Interviewer: The target is the UPF0102 protein Kalk_17355, from Gammaproteobacteria: MNSTTGKPLTARKQAGNQAEELAKEYLARHGLGFCESNFQCKTGEIDLIMKDGEMLVFVEVRYRAETRHGSPLDTVTPSKQRKLIRTASYFLQQHFGDRWPPCRFDVVGISGELDNQPQVQWVPSAFY

The starting design is an 89-residue minibinder: MRKRKMSREEIRELLERIYGGEKLSFNEIYDEYYGERNDEESDFIKFRFGNYLKQAEYELSKAAKSGNEEEAEEIIDRYADKIEKLLSQ

This is the structural model for those sequences.
């Protein structure tokens, strides 16, 4: 029967949205300002865009329901880094043209059960 | 057109010009040293080069407003290290 698989996409989407909200709240408590979430273009998407003073902060949010060795401590792969940079370049060009502000790329890893004290790890300037 | 790696001294001179308030095209400077290339790896390095200089410009601007010359020298040294390592790839 197909009833048990009816909404796996919806449940994963809700978990992702919940993890993004946790990351946003966590970063805000640490002094970052909110700018935008879920920016999308042809080259990809950026989960969260914050600011730290005048510096734009592009945030990759990673969520795992279970805590495993190496996650979320895993680094963003070179392929993913290039995709994020390309997508951020598009955002910068669209909103600022040629005079865009300095930027950095952060990773926020969230693990465990989202409604039961999940573990949050923030890696500022996670790559370059 | 010369294709050669920027020396650390050239990188420091660039950062000092930025501290002095010069408006520079970081993309044109990169292209003068490395030439225009149409590959993804070159675009990646060029983006990081420009971004490091923008980050440095932001920090140096703050040091200039506070008049803290020792902070400015530290910022220049730190970003020279970052840019030298990037370009040594």
């Amino acid at each position: 029967m197909n009833s048990t698989t009816g909404k796996p996409l919806t449940a994963r989407k809700q978990a992702g949205n919940q993890a993004e909200e946790l990351a946003k709240e966590y970063l805000a408590r640490h002094g970052l300002g909110f700018c935008e979430s879920n920016f999308q273009c042809k080259t990809g998407e950026i989960d969260l865009i914050m600011k730290d003073g005048e510096m734009l902060v592009f945030v990759e949010v990673r969520y795992r329901a279970e805590t495993r060795h190496g996650s979320p401590l895993d680094t963003v792969t070179p392929s993913k880094q290039r995709k994020l940079i390309r997508t951020a370049s598009y955002f910068l060009q669209q909103h600022f043209g040629d005079r865009w502000p300095p930027c950095r790329f952060d990773v926020v890893g969230i693990s465990g059960e989202l409604d039961n004290q999940p573990q949050v790890q923030w890696v500022p300037s996670a790559f370059y | 057109m010369r294709k050669r790696k920027m020396s650390r001294e050239e990188i420091r001179e660039l950062l000092e010009r930025i501290y002095g308030g010069e408006k520079l095209s970081f993309n044109e400077i990169y292209d003068e040293y490395y030439g225009e290339r149409n590959d993804e790896e070159s675009d990646f390095i060029k983006f990081r080069f420009g971004n490091y200089l923008k980050q440095a410009e932001y920090e140096l601007s703050k040091a200039a407003k506070s008049g803290n010359e020792e902070e400015a020298e530290e910022i220049i040294d730190r970003y020279a290290d970052k840019i030298e390592k990037l370009l040594s790839q």

Where do they meet?

Designer: Every structure and outcome here is computed, and none is measured. The binder's third helix lies across a target surface formed by helical Arg82, Ile85, Arg86 and Leu92, loop residues Glu54, Trp100, Pro102 and Tyr128, and strand residue Cys103.

Interviewer: Binder Phe44 rests against target Arg82 and Ile85. Would ordering Phe44→Val give me a better binder?

Designer: No, a far worse one by prediction, so the starting design remains the incumbent. No reliable bound arrangement emerges. Valine may be too short to reach those residues, and it suits helices poorly.

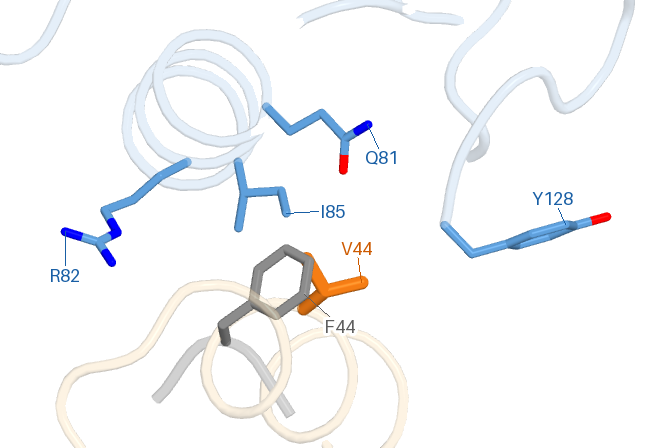
Phe44→Val beside target Gln81, Arg82, Ile85 and Tyr128, with the old side chain gray, the new one orange and target residues blue. The close-ups each come from a single predicted structure, whose polar contacts are dashed; the discussion ignores those that don't recur across predictions.

Interviewer: Binder Lys54 lies on target Trp100 and Pro102. Does Lys54→Arg improve recognition?

Designer: Yes, predicted recognition improves, making this the incumbent. Arginine keeps that packing and hydrogen-bonds to the backbones of target Asp98 and Trp100, while binder Phe47 gains target Phe105. Arginine's several hydrogen-bond donors plausibly help it hold the loop.

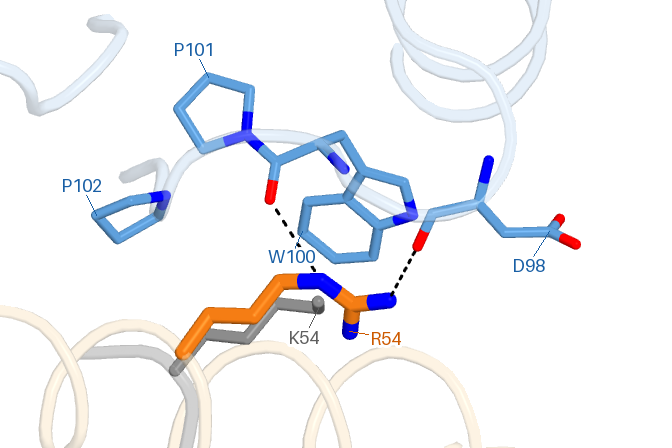
Lys54→Arg beside target Asp98, Trp100, Pro101 and Pro102.

Interviewer: Binder Glu41 grazes target Arg82, while binder Asn51 contacts target Trp100 and Cys103, hydrogen-bonding to the latter's backbone. Where does Glu41→His + Asn51→Val land relative to the incumbent?

Designer: Far below it in the predictions, with no dependable placement. Valine's side chain cannot make asparagine's hydrogen bond, a possible cause, though the two mutations aren't separated.

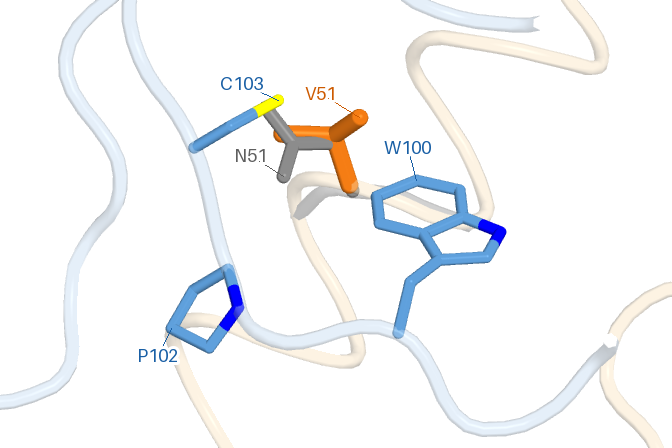
Asn51→Val, overlaid on the earlier design's pose, with target Trp100, Pro102 and Cys103.

Interviewer: Up, down or flat: how does Asn51→Glu alone, at that contact with target Trp100 and Cys103, affect binding?

Designer: Predicted binding goes sharply down, and the complex becomes uncertain. Glutamate is longer, charged and lacks the amide's hydrogen-bond donor, so it probably fits the target backbone poorly.

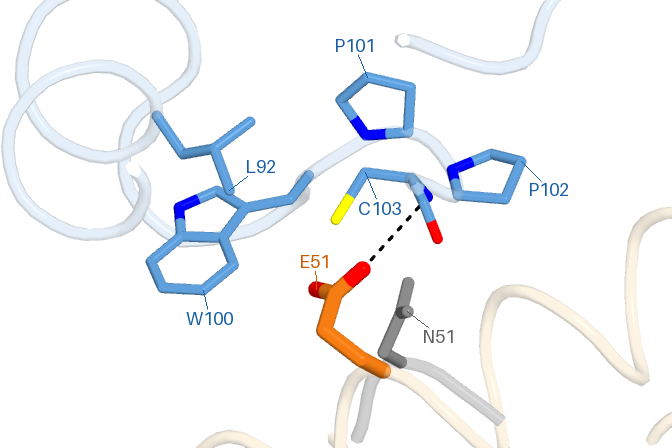
Asn51→Glu among target Leu92, Trp100, Pro102 and Cys103.

Interviewer: Binder Lys23 has no stable target contact, and binder Gln55 touches target Pro102 and bonds to the Cys103 backbone. Would Lys23→Arg + Gln55→Phe give me a better binder?

Designer: No, expect a much worse one. Phenylalanine meets target Met55, Pro102, Cys103 and Tyr128, but binder Arg23 and Arg54 both sit near the positive target Arg99. Binder Glu40 loses its salt bridge to target Arg86, and binder Phe47 and Asn51 lose target Ser89 and Trp100, respectively. Repulsion, added bulk or both could be responsible.

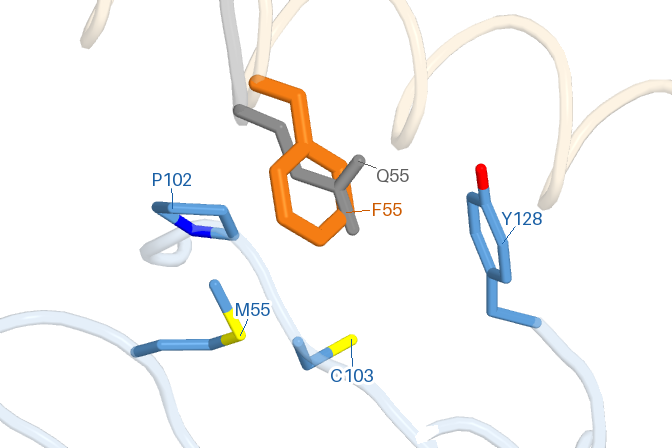
Gln55→Phe beside target Met55, Pro102, Cys103 and Tyr128.

Interviewer: Binder Phe44 still covers target Arg82 and Ile85, and binder Gln55 meets target Pro102 and Cys103. Does Phe44→Leu + Gln55→Val improve recognition?

Designer: Yes, modelled recognition improves, and both mutations carry forward. Leucine keeps phenylalanine's partners. Valine gives up the backbone bond but nestles against target Met55, Pro102 and Tyr128, and binder Arg48 gains a hydrogen bond to target Gln81. A compact nonpolar residue may suit that patch, though neither mutation can be credited alone.

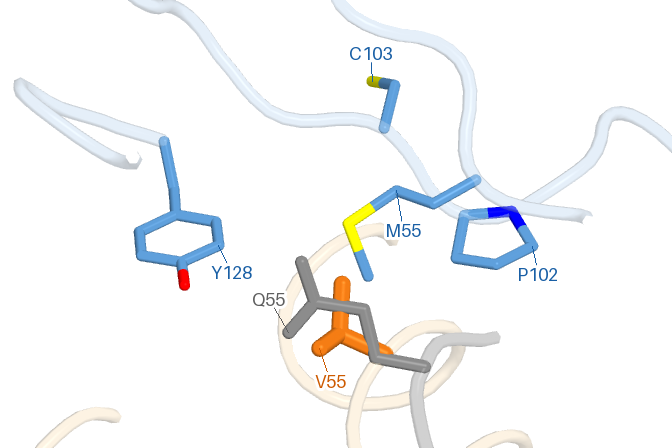
Gln55→Val beside target Met55, Pro102, Cys103 and Tyr128.

Interviewer: Binder Arg54 bonds to the target backbone at Asp98 and Trp100 and lies along Trp100 and Pro102. Where does Arg54→Leu land?

Designer: Far below the incumbent, as computed. Leucine keeps only target Pro102. Binder Phe47, Arg48 and Asn51 also lose target Phe105, Gln81 and Trp100, respectively. This loop seems to favor a long side chain with a hydrogen-bonding tip.

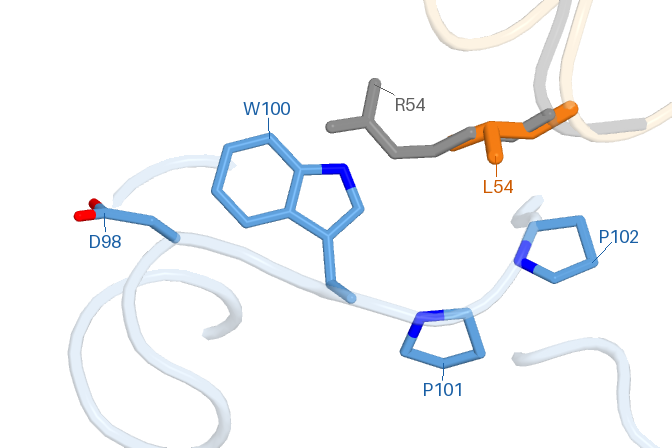
Arg54→Leu beside target Asp98, Trp100, Pro101 and Pro102.

Interviewer: Neither Met1 nor Gly50 of the binder consistently touches the target. Is binding up, down or flat with Met1→Ser + Gly50→Val?

Designer: Up in the prediction, and this becomes the incumbent. Valine reaches target Trp100, while serine makes no lasting contact. Covering the indole ring and replacing a flexible glycine in the helix could both help, but valine's contribution isn't isolated.

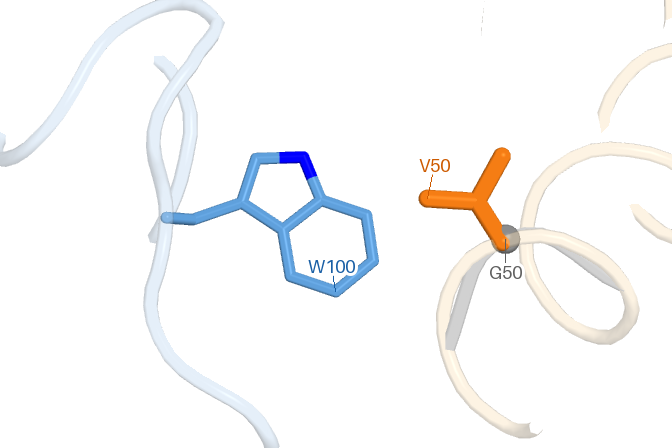
Gly50→Val beside target Trp100.

Interviewer: Lys82, on the binder's fourth helix, just brushes target Tyr128. Would ordering Lys82→Ile give me a better binder?

Designer: No, a worse one is predicted. Isoleucine finds no steady partner, binder Val55 loses target Tyr128, and binder Tyr58 loses its hydrogen bond to the backbone of target Glu54. That suggests an indirect shift in how the third helix sits.

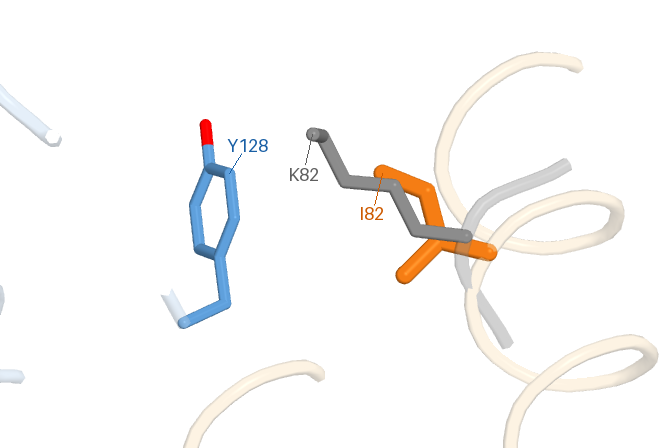
Lys82→Ile near target Tyr128.

Interviewer: Binder Glu40 forms a salt bridge with target Arg86. Binder Phe47 contacts target Ile85, Ser89, Leu92, Trp100 and Phe105, and binder Asn51 holds target Trp100 and Cys103. Does Glu40→Gln + Phe47→Leu + Asn51→Glu improve recognition?

Designer: No, predicted recognition worsens greatly, with no trustworthy bound structure. Asn51→Glu does that by itself in an earlier variant, so this says little about the other two mutations.

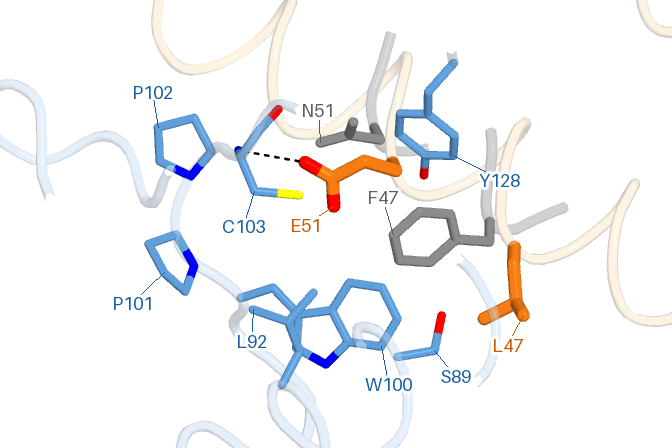
Phe47→Leu + Asn51→Glu among target Ser89, Leu92, Trp100 and Cys103.

Interviewer: Where does Phe47→His alone land, changing the ring that sits among target Ile85, Leu92 and Trp100?

Designer: Far below the incumbent by prediction, without a settled placement. Histidine is aromatic too, but smaller and more polar, which probably suits this largely hydrophobic pocket badly.

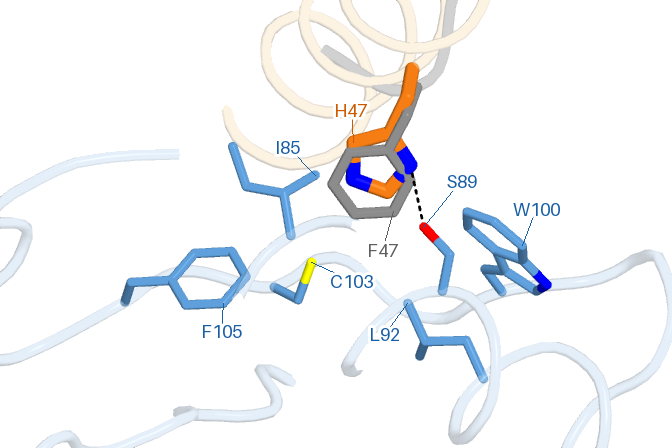
Phe47→His among target Ile85, Ser89, Leu92, Trp100 and Phe105.

Interviewer: In the binder, Arg54 holds the target loop at Asp98, Trp100 and Pro102, Asp81 has no regular contact, and Lys82 skims target Tyr128. Up, down or flat for Arg54→Lys + Asp81→Ser + Lys82→Ile?

Designer: Predicted binding goes up, and all three enter the incumbent. Lysine keeps the packing and the bond to target Trp100, while serine has no steady partner. Isoleucine now rests on target Tyr128, whose backbone gains a hydrogen bond from binder Tyr52. Binder Arg48 loses target Gln81, and binder Val55 loses target Tyr128. In the earlier single mutations, arginine beats lysine at 54 and isoleucine hurts at 82, so context or Ser81 may matter. The contacts don't settle which.

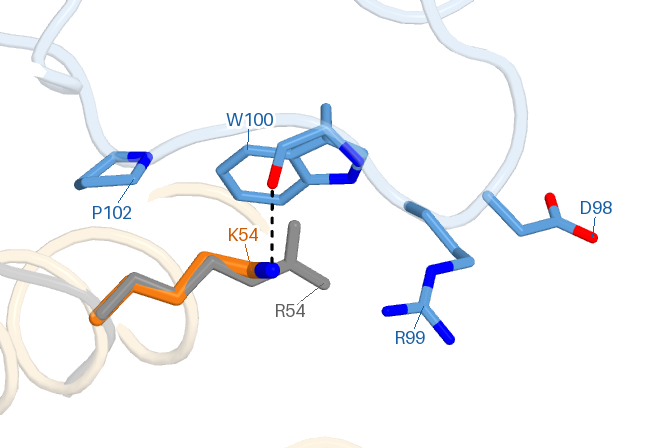
Arg54→Lys beside target Asp98, Arg99, Trp100 and Pro102.

Interviewer: Binder Glu71 has no persistent target contact, and binder Arg78 scarcely reaches target Tyr128. Would Glu71→Arg + Arg78→Lys give me a better binder?

Designer: No, an equivalent one by prediction, so the incumbent stays. Arginine finds no partner, and lysine likewise only grazes target Tyr128. Both positions appear peripheral.

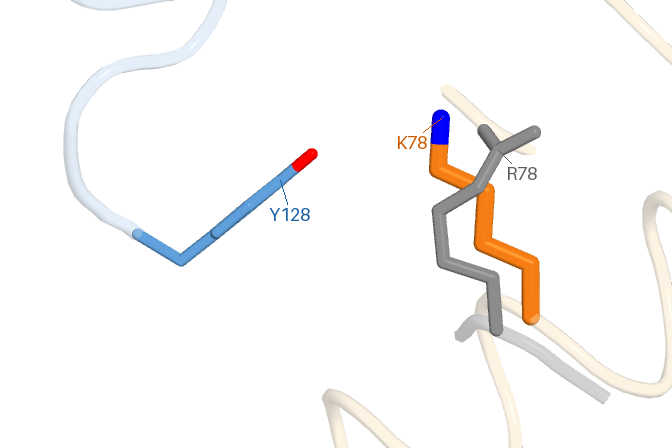
Arg78→Lys near target Tyr128.

Interviewer: Binder Glu40 now only brushes target Arg86, and binder Val50 sits on target Trp100. Binder Tyr58 contacts target Glu54, Met55 and Pro102, bonding to the Glu54 backbone. Does Glu40→Ala + Val50→Phe + Tyr58→Glu improve recognition?

Designer: No, computed recognition is much worse, and no convincing complex forms. Glutamate would put negative charge near target Glu54 in place of a ring, and phenylalanine might crowd target Trp100. The blame can't be divided among the three.

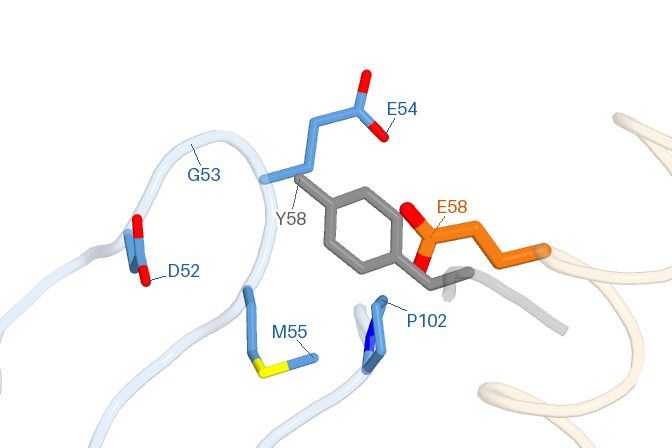
Tyr58→Glu beside target Asp52, Glu54, Met55 and Pro102.

Interviewer: Binder Phe47 touches target Ile85, Ser89, Leu92 and Trp100, and binder Ile82 touches target Tyr128. Where does Phe47→Ile + Ile82→Tyr land?

Designer: Far below the incumbent, as modelled. Ile47 retains only target Ser89, and Tyr82 has no stable contact. Binder Tyr52 and Tyr58 lose their bonds to the target backbone. Isoleucine probably underfills the pocket, although the mutation at 82 may contribute.

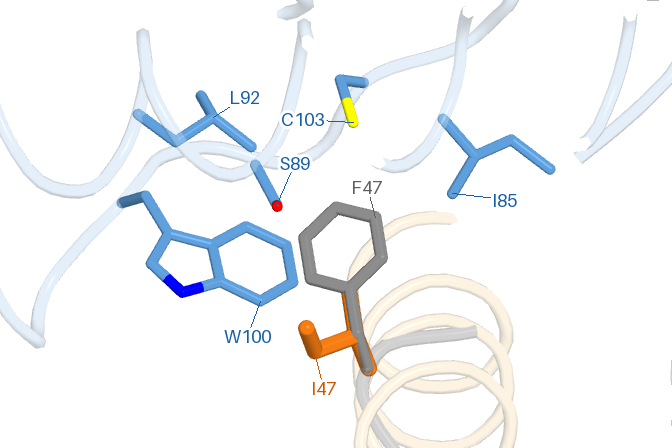
Phe47→Ile among target Ile85, Ser89, Leu92 and Trp100.

Interviewer: With binder Glu40 grazing target Arg86, and binder Asn51 against target Trp100 and Cys103, does Glu40→Arg + Asn51→His send binding up, down or flat?

Designer: Steeply down in the prediction, leaving the binder's position unresolved. Histidine can hydrogen-bond, but its ring may not fit where asparagine does. Arginine could also repel target Arg86.

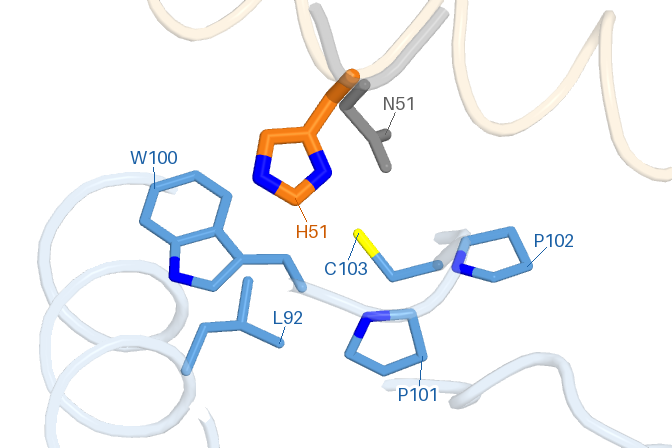
Asn51→His among target Leu92, Trp100, Pro102 and Cys103.

Interviewer: Binder Asn51 and Lys54 bond to the target backbone at Cys103 and Trp100, respectively. Would ordering Asn51→Ile + Lys54→Leu give me a better binder?

Designer: No, a far worse one is expected. Both new residues touch target Trp100, and isoleucine also meets Cys103, but both hydrogen bonds vanish. Binder Phe47 loses target Ile85, Leu92 and Trp100 too. Those bonds may help position the helix so that the ring stays seated.

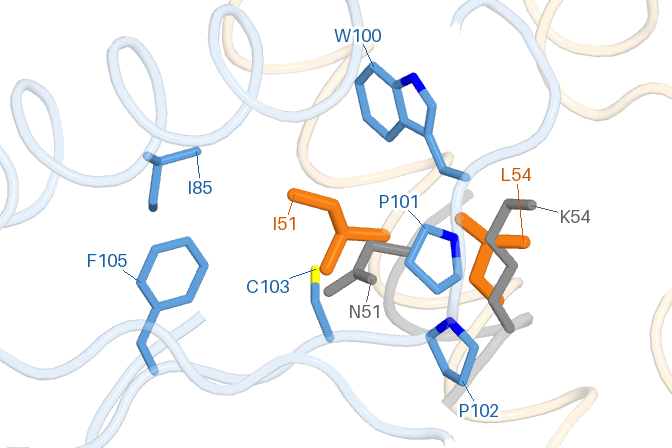
Asn51→Ile + Lys54→Leu among target Ile85, Trp100, Pro102 and Cys103.

Interviewer: Binder Arg48 lies on target Ile85 and bonds to the Tyr128 backbone. Binder Tyr58 holds target Glu54, Met55 and Pro102. Does Arg48→Gln + Tyr58→Phe improve recognition?

Designer: No, predicted recognition is about the same, and the incumbent stays. Glutamine keeps target Ile85, phenylalanine keeps only target Met55, and binder Leu44 loses target Arg82. Both positions give up their backbone bonds, which suggests those bonds are dispensable.

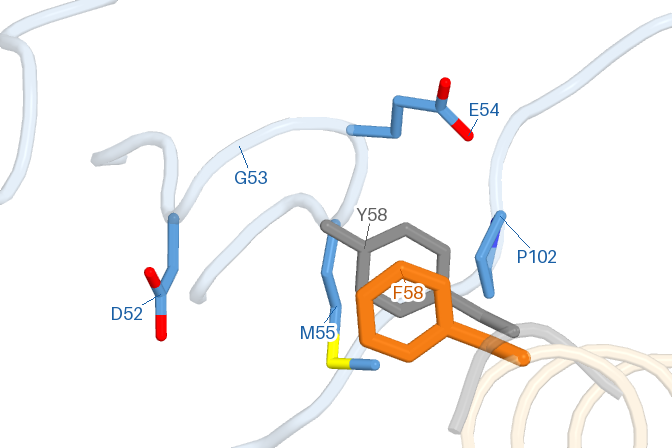
Tyr58→Phe beside target Asp52, Glu54, Met55 and Pro102.

Interviewer: Which design comes out best overall?

Designer: The one carrying Met1→Ser + Phe44→Leu + Gly50→Val + Gln55→Val + Asp81→Ser + Lys82→Ile, with position 54 back at lysine. It is predicted to bind far better than the start, through a confidently modelled interface.

Its sequence is: SRKRKMSREEIRELLERIYGGEKLSFNEIYDEYYGERNDEESDLIKFRFVNYLKVAEYELSKAAKSGNEEEAEEIIDRYASIIEKLLSQ

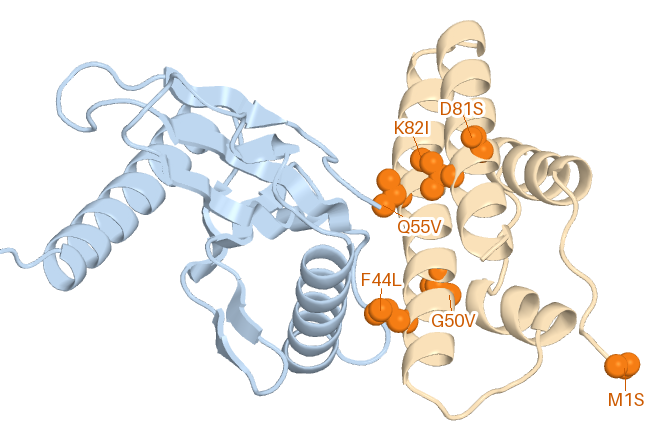
The whole final complex, with the target pale blue, the binder pale orange and side chains that differ from the start as orange spheres.

Interviewer: What does this target want from a binder?

Designer: The predictions favor a helix anchored by Phe47, Asn51 and a long basic residue at 54. Phenylalanine fills the pocket among target Ile85, Ser89, Leu92 and Trp100. Asparagine bonds to the backbone of target Cys103, and lysine or arginine to that of target Trp100. Every variant replacing Phe47 or Asn51 fares far worse, though only histidine at 47 and glutamate at 51 appear alone.

Around those anchors, the favored binder has Leu44 on the target helix, Val50 on target Trp100, Val55 on target Met55 and Pro102, and an aromatic ring at 58. Those preferences come from combined mutations, and Ile82 on target Tyr128 appears to depend on context.

The predictions argue against valine at 44 and leucine at 54. More tentatively, they discourage large rings at 50 or 55, negative charge near target Glu54, and extra positive charge near target Arg86 or Arg99.